# Design review: an antibody Fv against a Helicobacter suis hydrogenase expression/formation protein

The target was a hydrogenase expression/formation protein from Helicobacter suis, or possibly one domain of it. The site spanned a group of strands, their connecting loops and one face of a helix.

Target sequence: MCLAIPSKVIALKDNVAILETMGVQREASLDLMEEEVKVGDFVLLHIGFVVSKIDTADALESLKLYAQMIANMGDDA

Starting Fv: VH: QVKLQQSGAEFVKAGASVKLSCKTSGYSFSNLVLHWVKQSPGQGLEWIGEIIIKFDETNYNQKFKGKATLTVDKSSSTAYMHLNSLTSEDSAVYYCTSPTLSPPSWGQGTTVTVSS VL: DIELTQSPLSLPVSLGDQASISCTSSQSLLDDNGQSQLHWYLQKPGQSPKLLIYTVSYRASGVPDRFSGSGSGTDFTLKISRVEAADLGIYFCSQTLQYPYTFGGGTKLEIK

Here is the predicted structure of the unmutated complex.
């Protein structure tokens, strides 16, 4: 099972979003969302679809922890 | 990680036009949102506008409408800013940037010097 | 347009000093998610601006913890607990709440 990392909505048009996740941008569909999505929101992505919005504070804290984990892994080279 | 490489310094006469370039590498060009920023010694930093490449949409600071035109060439992964009718007020360093990335990416800047 | 006013314009320090820079917005920067869209950049001599702090208080990758940001709404502060030579340059605040995006006028951190 792959744990989802929060993705930031950086652009929207119609039901298409551009998402940014840790330096990687990708396109995803909003067709499964009942709740309105805006630029700046954080979301979870599954198989090319946005599936939920995440509380912004929780998303920011989660991404901070992932960044710390990656930095610590690089120290042991 | 997206890298932004800007074109070299421009020395041009008032009334002329100039086209600045910003070549991207290290990521899919079509998924980028690129911004342009002007840095003047007396005014600091001013946002010129952005281009949302996937949607072919531009958003301009009203101050720069008519002065700046943002375009892209997808085949070369290069963004352009055209500045027309140059005056001494246009002398500045111009940056392209992708501030919505983590981490944000900034070009090295292009100095434009307009002589009378 | 949202105007950002920085204070002071010049901040002379000795190495090891604490430094504090203020940014005041002409209107609230709170978004619909309860976050203020206020960011801090450092521009070292001869370089492009580089992000230090995003969304008031989150340090960008590689930024040491002696940098801290605080505030909400209209009033924001950047603090450096122990200034090092690498910290010298011009600090800008920036807002991305609404178009046009805007920057503060800058604060030059320099040696006395």
């Amino acid at each position: 099972m792959c744990l989802a990392i929060p993705s930031k909505v950086i652009a929207l048009k119609d039901n298409v979003a551009i998402l940014e996740t840790m330096g990687v941008q990708r396109e995803a569909s909003l067709d499964l969302m009942e709740e309105e999505v805006k630029v700046g929101d954080f979301v979870l992505l599954h198989i090319g679809f946005v599936v939920s919005k995440i509380d912004t504070a929780d998303a920011l804290e989660s991404l901070k922890l992932y960044a710390q984990m990656i930095a610590n892994m690089g120290d042991d080279a | 990680q997206v890298k932004l490489q800007q074109s070299g310094a421009e020395f041009v006469k008032a009334g002329a036009s100039v086209k600045l370039s910003c070549k991207t590498s290290g990521y899919s060009f079509s998924n980028l949102v690129l911004h342009w920023v002007k840095q003047s010694p007396g005014q600091g930093l001013e946002w010129i506008g952005e281009i949302i490449i996937k949607f072919d949409e531009t958003n301009y600071n009203q101050k720069f409408k008519g002065k700046a035109t943002l375009t892209v060439d997808k085949s070369s992964s290069t963004a352009y800013m055209h500045l027309n009718s140059l005056t001494s007020e246009d002398s500045a360093v111009y940056y392209c940037t992708s501030p919505t990335l983590s981490p944000p990416s900034w070009g090295q800047g292009t100095t434009v010097t307009v002589s009378s | 347009d949202i105007e950002l006013t920085q204070s002071p314009l010049s901040l002379p320090v000795s190495l090891g000093d604490q430094a504090s820079i203020s940014c005041t917005s002409s209107q609230s920067l709170l978004d619909d998610n309860g976050q203020s869209q206020l960011h801090w950049y450092l521009q070292k001599p001869g370089q492009s601006p580089k992000l230090l702090i995003y969304t008031v208080s989150y340090r960008a990758s590689g930024v040491p913890d002696r940098f801290s940001g605080s505030g909400s709404g209209t009033d924001f502060t950047l603090k450096i607990s122990r200034v090092e030579a690498a910290d010298l340059g011009i600090y800008f605040c920036s807002q991305t709440l609404q178009y046009p995006y805007t920057f503060g006028g800058g604060t030059k951190l320099e040696i006395k």

Binder residues carry the prefix H: for the heavy chain or L: for the light chain, and target residues have no prefix. Numbering is sequential along each chain. Every structure here was computed, and every verdict on binding came from a prediction about the interface, not from a measurement.

In the starting model, the heavy chain covered the target from Ile10 to Glu27. The light chain reached Lys38, Asp41 and the helix bearing Thr56, Leu60 and Glu61. Each round was compared with the parent sequence, meaning the best design at that point.

## Round 1. H: proline 103 to tyrosine

H:Pro103, in CDR-H3, had no lasting contact with the target. Swapping it for tyrosine was predicted to be beneficial, and the variant became the parent sequence.

The new ring lay against Met22 and Gly23, probably covering loop surface that proline could not reach. Nearby, H:Val33 gained contact with Ile10 and a backbone hydrogen bond to Gln25, while H:Asn31 moved from Gln25 to Arg26.

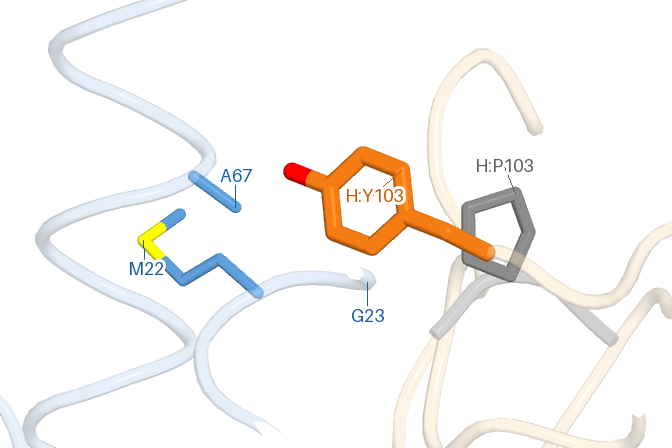
H: proline 103 to tyrosine, with the old side chain in gray, the new one in orange, and target Met22, Gly23 and Ala67 in blue. The close-ups each come from a single predicted structure, whose polar contacts are dashed; a bond that most other predictions lack is treated as absent in the text.

## Round 2. L: tyrosine 54 to glutamate

The framework residue L:Tyr54 only grazed Leu60. With glutamate there, the design scored below the parent sequence and was dropped.

L:Glu54 formed a salt bridge with Lys8, but L:Arg59 came close to the like-charged Lys64, and L:Asn33 lost its hydrogen bond to Thr56. H:Thr100 also left Glu20 and Gln25. These costs may have outweighed the new ion pair.

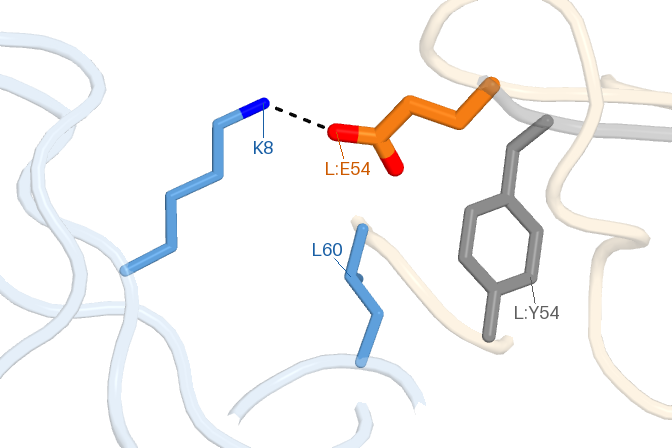
L: tyrosine 54 to glutamate, beside target Lys8 and Leu60.

## Round 3. H: phenylalanine 55 to methionine

H:Phe55, in CDR-H2, rested on Ala11, Leu12, Lys13, Val16 and Ile18. Methionine was predicted to be strongly deleterious and was not kept.

The variant could not be placed reliably on the target, so its contacts were unknown. A flexible chain may have been a poor substitute for a flat, rigid ring on this largely nonpolar patch.

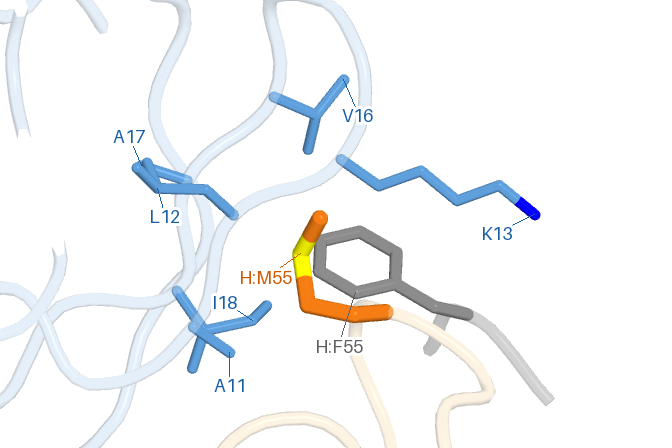
H: phenylalanine 55 to methionine, overlaid on the parent pose near target Ala11, Leu12, Lys13, Val16 and Ile18.

## Round 4. H: threonine 100 to valine and L: tyrosine 58 to asparagine

H:Thr100, in CDR-H3, touched Glu20, Gly23 and Gln25. L:Tyr58, in CDR-L2, lay along Leu60, Glu61 and Lys64 and hydrogen-bonded to Glu61. The pair of swaps scored below the parent sequence, which stayed in place.

Valine kept the threonine's contacts, whereas asparagine only brushed Leu60 and Lys64. Reduced packing on the helix was a plausible cause, though neither swap was tested alone.

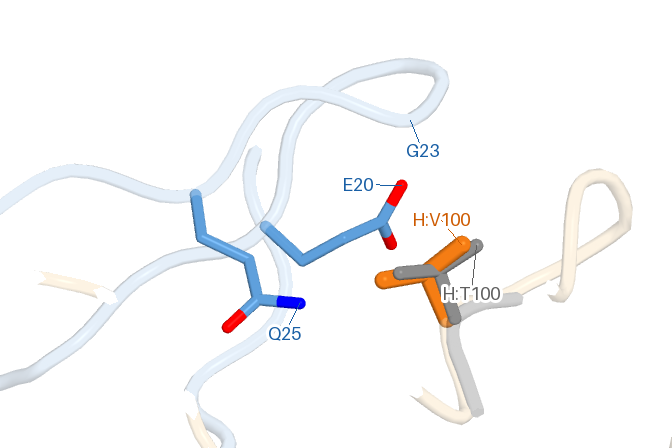
H: threonine 100 to valine, with target Glu20, Gly23 and Gln25.

## Round 5. H: asparagine 31 to glutamine and H: threonine 100 to asparagine

H:Asn31, in CDR-H1, leaned on Arg26, and H:Thr100 still met Glu20, Gly23 and Gln25. Together the swaps were predicted to be deleterious, and both were discarded.

H:Gln31 kept Arg26 and reached Glu27, hydrogen-bonding to its backbone. H:Asn100 lost Gln25, although H:Pro99 gained a backbone hydrogen bond to that residue. These mixed changes did not clearly explain the decline.

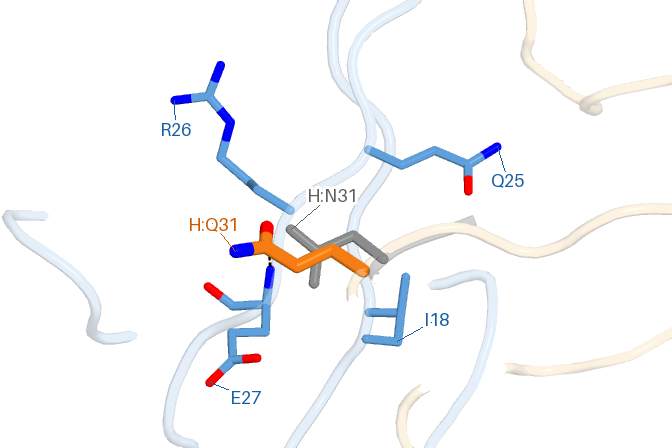
H: asparagine 31 to glutamine, near target Ile18, Gln25, Arg26 and Glu27.

## Round 6. H: tyrosine 27 to arginine and L: tyrosine 58 to serine

H:Tyr27, in CDR-H1, sat against Val24, while L:Tyr58 covered Leu60, Glu61 and Lys64. The variant scored below the parent sequence and was set aside.

Neither new residue held a consistent contact, and the bond from H:Val33 to Gln25 disappeared. Removing either aromatic ring could have contributed.

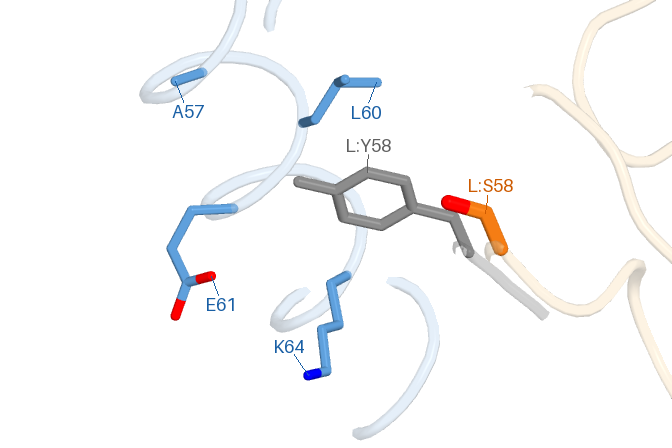
L: tyrosine 58 to serine, facing target Ala57, Leu60, Glu61 and Lys64.

## Round 7. H: tyrosine 27 to alanine and H: leucine 101 to isoleucine

H:Tyr27 touched Val24, and H:Leu101, in CDR-H3, met Phe42 and made a backbone hydrogen bond to Glu20. The combination was predicted to be neutral, leaving the parent sequence unchanged.

Alanine lost touch with the target. Isoleucine kept the leucine's interactions and added packing against Lys8 and Glu20. Either a gain offset a loss, or neither swap mattered much.

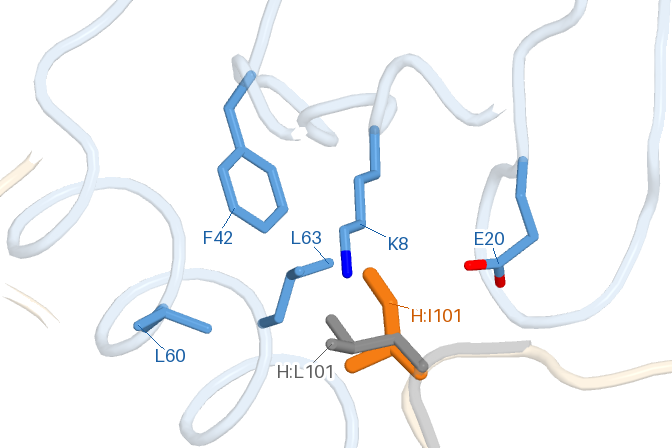
H: leucine 101 to isoleucine, among target Lys8, Glu20, Phe42, Leu60 and Leu63.

## Round 8. H: tyrosine 27 to serine and H: lysine 54 to leucine

H:Tyr27 again started on Val24. H:Lys54, in CDR-H2, lay against Ile18 and formed a salt bridge with Glu27. This variant scored above the parent sequence, and both swaps were carried forward.

Serine only skimmed Gln25, while leucine packed against Ile18 and Glu27. Exposed salt bridges often contribute little because water competes for both charges, so a nonpolar neighbor for Ile18 may have been worth more. The credit could not be assigned to either swap alone.

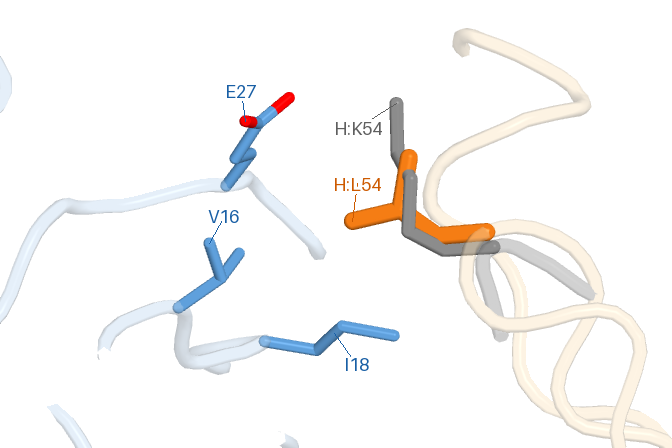
H: lysine 54 to leucine, beside target Val16, Ile18 and Glu27.

## Round 9. H: phenylalanine 55 to tyrosine

This swap added a hydroxyl to the ring lying on Ala11, Leu12, Lys13, Val16 and Ile18. It was predicted to be deleterious, and phenylalanine stayed.

Tyrosine preserved the packing and hydrogen-bonded to the backbone of Ala11, Leu12, Lys13 and Val16, so the contacts alone did not explain the result. Possibly those bonds failed to repay the cost of stripping water from the hydroxyl.

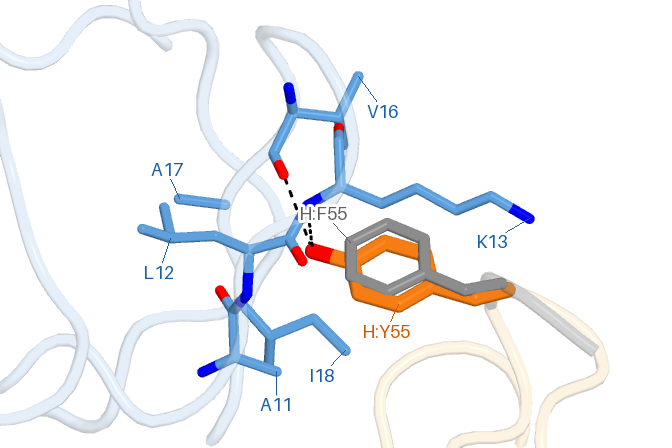
H: phenylalanine 55 to tyrosine, against target Ala11, Leu12, Lys13, Val16 and Ile18.

## Round 10. L: tyrosine 58 to valine

In this parent sequence, L:Tyr58 touched Leu60 and Lys64 and hydrogen-bonded to Glu61. The valine variant scored far below it and was rejected.

Of those partners, valine retained only Lys64. The short, branched side chain was probably unable to span the helix face as the ring had.

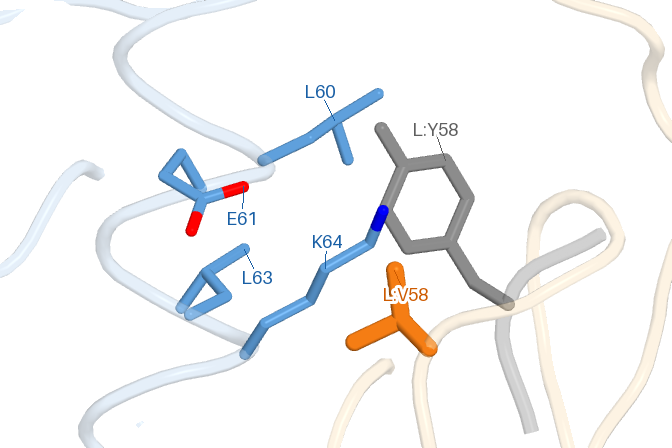
L: tyrosine 58 to valine, with target Leu60, Glu61, Leu63 and Lys64.

## Round 11. H: isoleucine 52 to tryptophan and H: threonine 100 to tyrosine

H:Ile52, in CDR-H2, touched Ala11, and H:Thr100 sat against Glu20, Gly23 and Gln25. Enlarging both was predicted to be strongly deleterious, so neither swap was kept.

No dependable model of the complex emerged. Crowding by one or both rings was a reasonable guess, but there were no contacts to check it against.

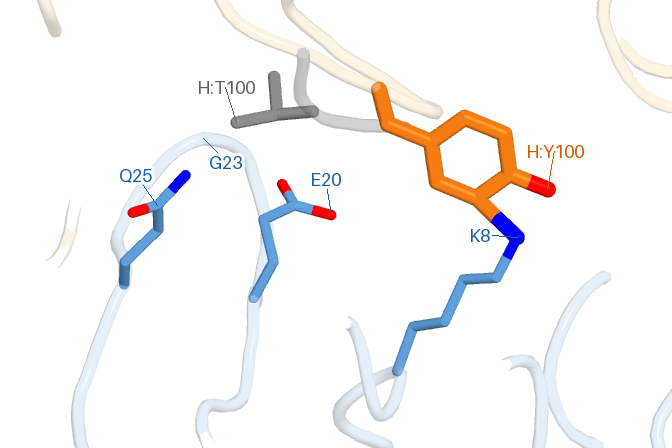
H: threonine 100 to tyrosine, near target Lys8, Glu20, Gly23 and Gln25.

## Round 12. L: tyrosine 58 to proline

Proline replaced the tyrosine that engaged Leu60, Glu61 and Lys64. The design scored far below the parent sequence and went no further.

L:Pro58 made no stable contact, and L:Asn33 stopped packing against Thr56. Besides removing the aromatic surface, proline may have distorted the CDR-L2 backbone.

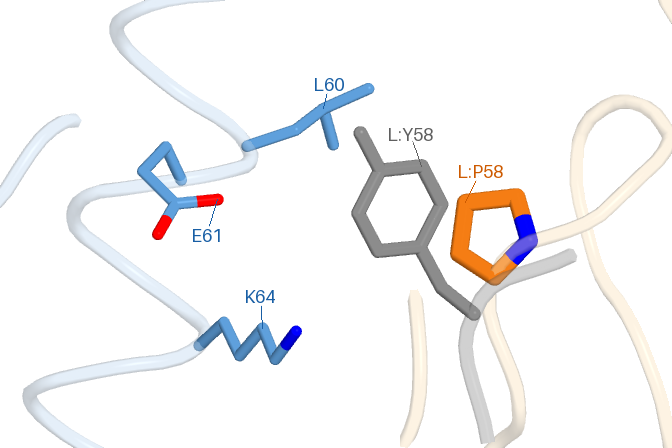
L: tyrosine 58 to proline, opposite target Leu60, Glu61 and Lys64.

## Round 13. H: phenylalanine 55 to leucine and L: tyrosine 58 to arginine

H:Phe55 occupied the patch around Ala11 and Ile18, and L:Tyr58 met Leu60, Glu61 and Lys64. The double swap was predicted to be strongly deleterious and was abandoned.

The binder's placement was too uncertain for contacts to be read. Both positions had been sensitive to single swaps, so the loss of either ring may have been responsible.

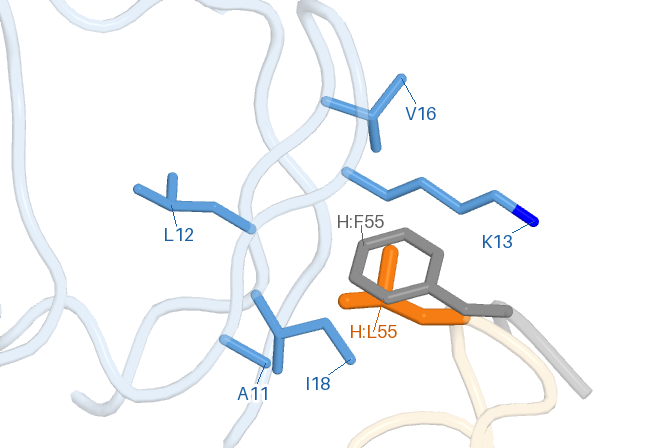
H: phenylalanine 55 to leucine, overlaid on the parent pose with target Ala11, Leu12, Lys13, Val16 and Ile18.

## Round 14. H: isoleucine 52 to threonine

H:Ile52 rested on Ala11. Threonine scored about level with the parent sequence and was not adopted.

The smaller side chain made only glancing contact with Ala11 and Ile18. At Gln25, H:Asn31 gained contact as H:Val33 and H:Thr100 lost theirs. The isoleucine's packing appeared to contribute little.

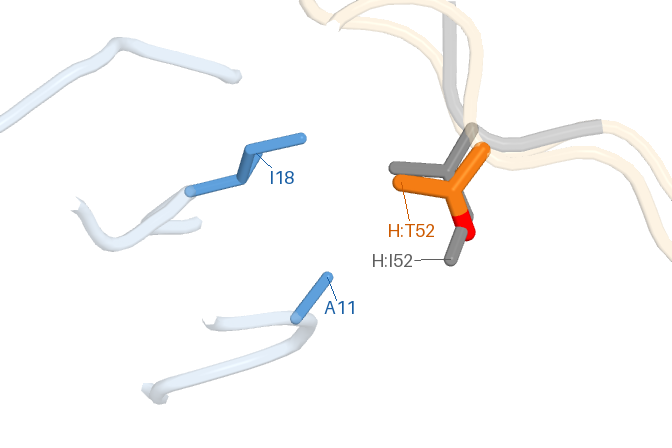
H: isoleucine 52 to threonine, beside target Ala11 and Ile18.

## Round 15. L: aspartate 32 to tyrosine

L:Asp32, in CDR-L1, formed a salt bridge with Lys38. Tyrosine was predicted to be neutral, and aspartate remained.

L:Tyr32 lay against Lys38 and hydrogen-bonded to Asp41. These interactions seemed to make up for the lost charge pair.

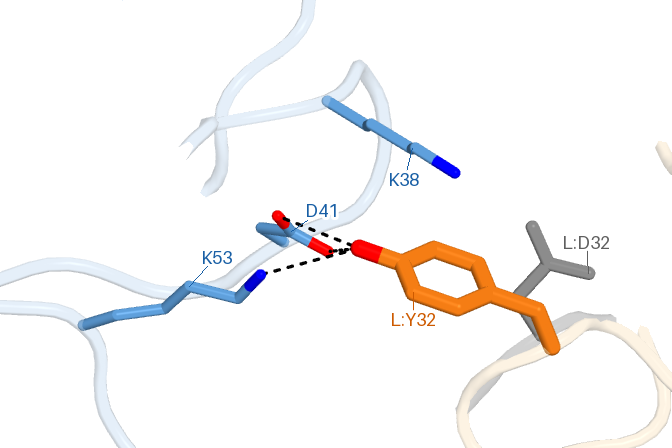
L: aspartate 32 to tyrosine, with target Lys38, Asp41 and Lys53.

## Round 16. L: tyrosine 58 to phenylalanine

This swap removed the hydroxyl from the residue that bonded to Glu61 and rested on Leu60 and Lys64. The variant scored about the same as the parent sequence, which was retained.

Phenylalanine kept Leu60 and Lys64 without the hydrogen bond. Set beside the valine and proline results, this suggested that the ring supplied most of the position's value.

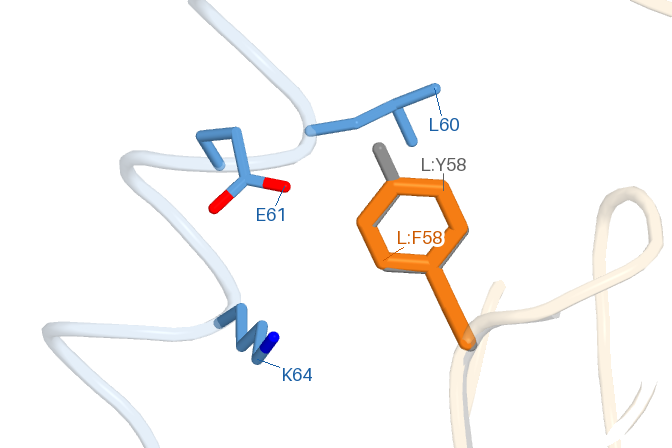
L: tyrosine 58 to phenylalanine, alongside target Leu60, Glu61 and Lys64.

## Round 17. H: threonine 100 to serine

H:Thr100 touched Glu20, Gly23 and Gln25 without hydrogen-bonding to them. Serine was predicted to be beneficial and was carried forward.

H:Ser100 gave up Gly23 and Gln25 but stayed against Glu20 and formed a hydrogen bond to it. Gln25 lost its bond to H:Val33, gained one to H:Ser27, and met H:Asn31 and H:Leu32. H:Tyr103 no longer touched Gly23. Removing the methyl group may have let the hydroxyl turn toward Glu20 and allowed CDR-H1 to settle around Gln25.

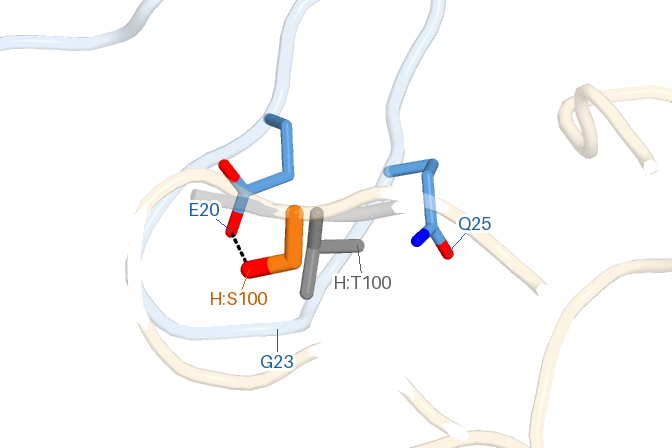
H: threonine 100 to serine, with target Glu20, Gly23 and Gln25.

## The resulting design

The best design came from round 17 and scored far above the starting Fv, with a confidently predicted interface. It carried H: tyrosine 27 to serine, H: lysine 54 to leucine, H: threonine 100 to serine and H: proline 103 to tyrosine. The light chain was unchanged.

Final Fv: VH: QVKLQQSGAEFVKAGASVKLSCKTSGSSFSNLVLHWVKQSPGQGLEWIGEIIILFDETNYNQKFKGKATLTVDKSSSTAYMHLNSLTSEDSAVYYCTSPSLSYPSWGQGTTVTVSS VL: DIELTQSPLSLPVSLGDQASISCTSSQSLLDDNGQSQLHWYLQKPGQSPKLLIYTVSYRASGVPDRFSGSGSGTDFTLKISRVEAADLGIYFCSQTLQYPYTFGGGTKLEIK

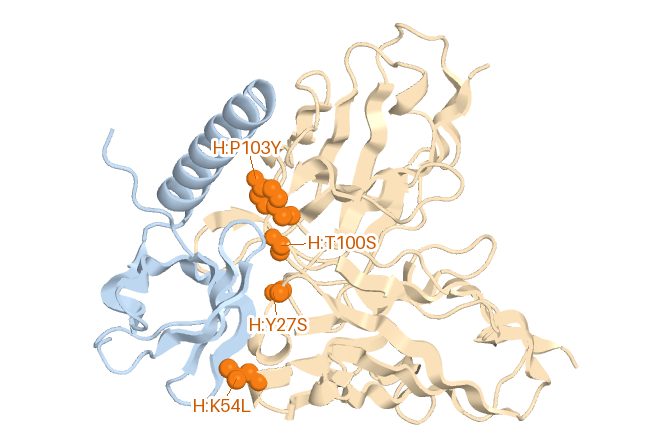
The whole final complex, with the target in pale blue, the binder in pale orange, and side chains that differ from the start as orange spheres.

## What the predictions favored

The predictions favored an aromatic anchor on each chain. H:55 preferred phenylalanine on the strand patch around Ala11, Val16 and Ile18, where even tyrosine scored lower. L:58 called for a ring against Leu60 and Lys64, and tyrosine or phenylalanine served about equally.

In CDR-H3, the models favored a small hydrogen-bonding serine at H:100 facing Glu20 and a tyrosine at H:103 over Met22. H:Leu101 supplied nonpolar contact with Phe42 and a backbone bond to Glu20. Leucine at H:54 and serine at H:27 were favored as a pair. There was latitude at H:52, which tolerated threonine, and at L:32, which tolerated tyrosine.

The predictions argued against nonaromatic residues at either anchor, large rings at H:52 and H:100 together, and glutamate at L:54. An added hydrogen bond or salt bridge was not enough by itself to improve predicted binding, as several variants gained one and still scored below their parent sequence.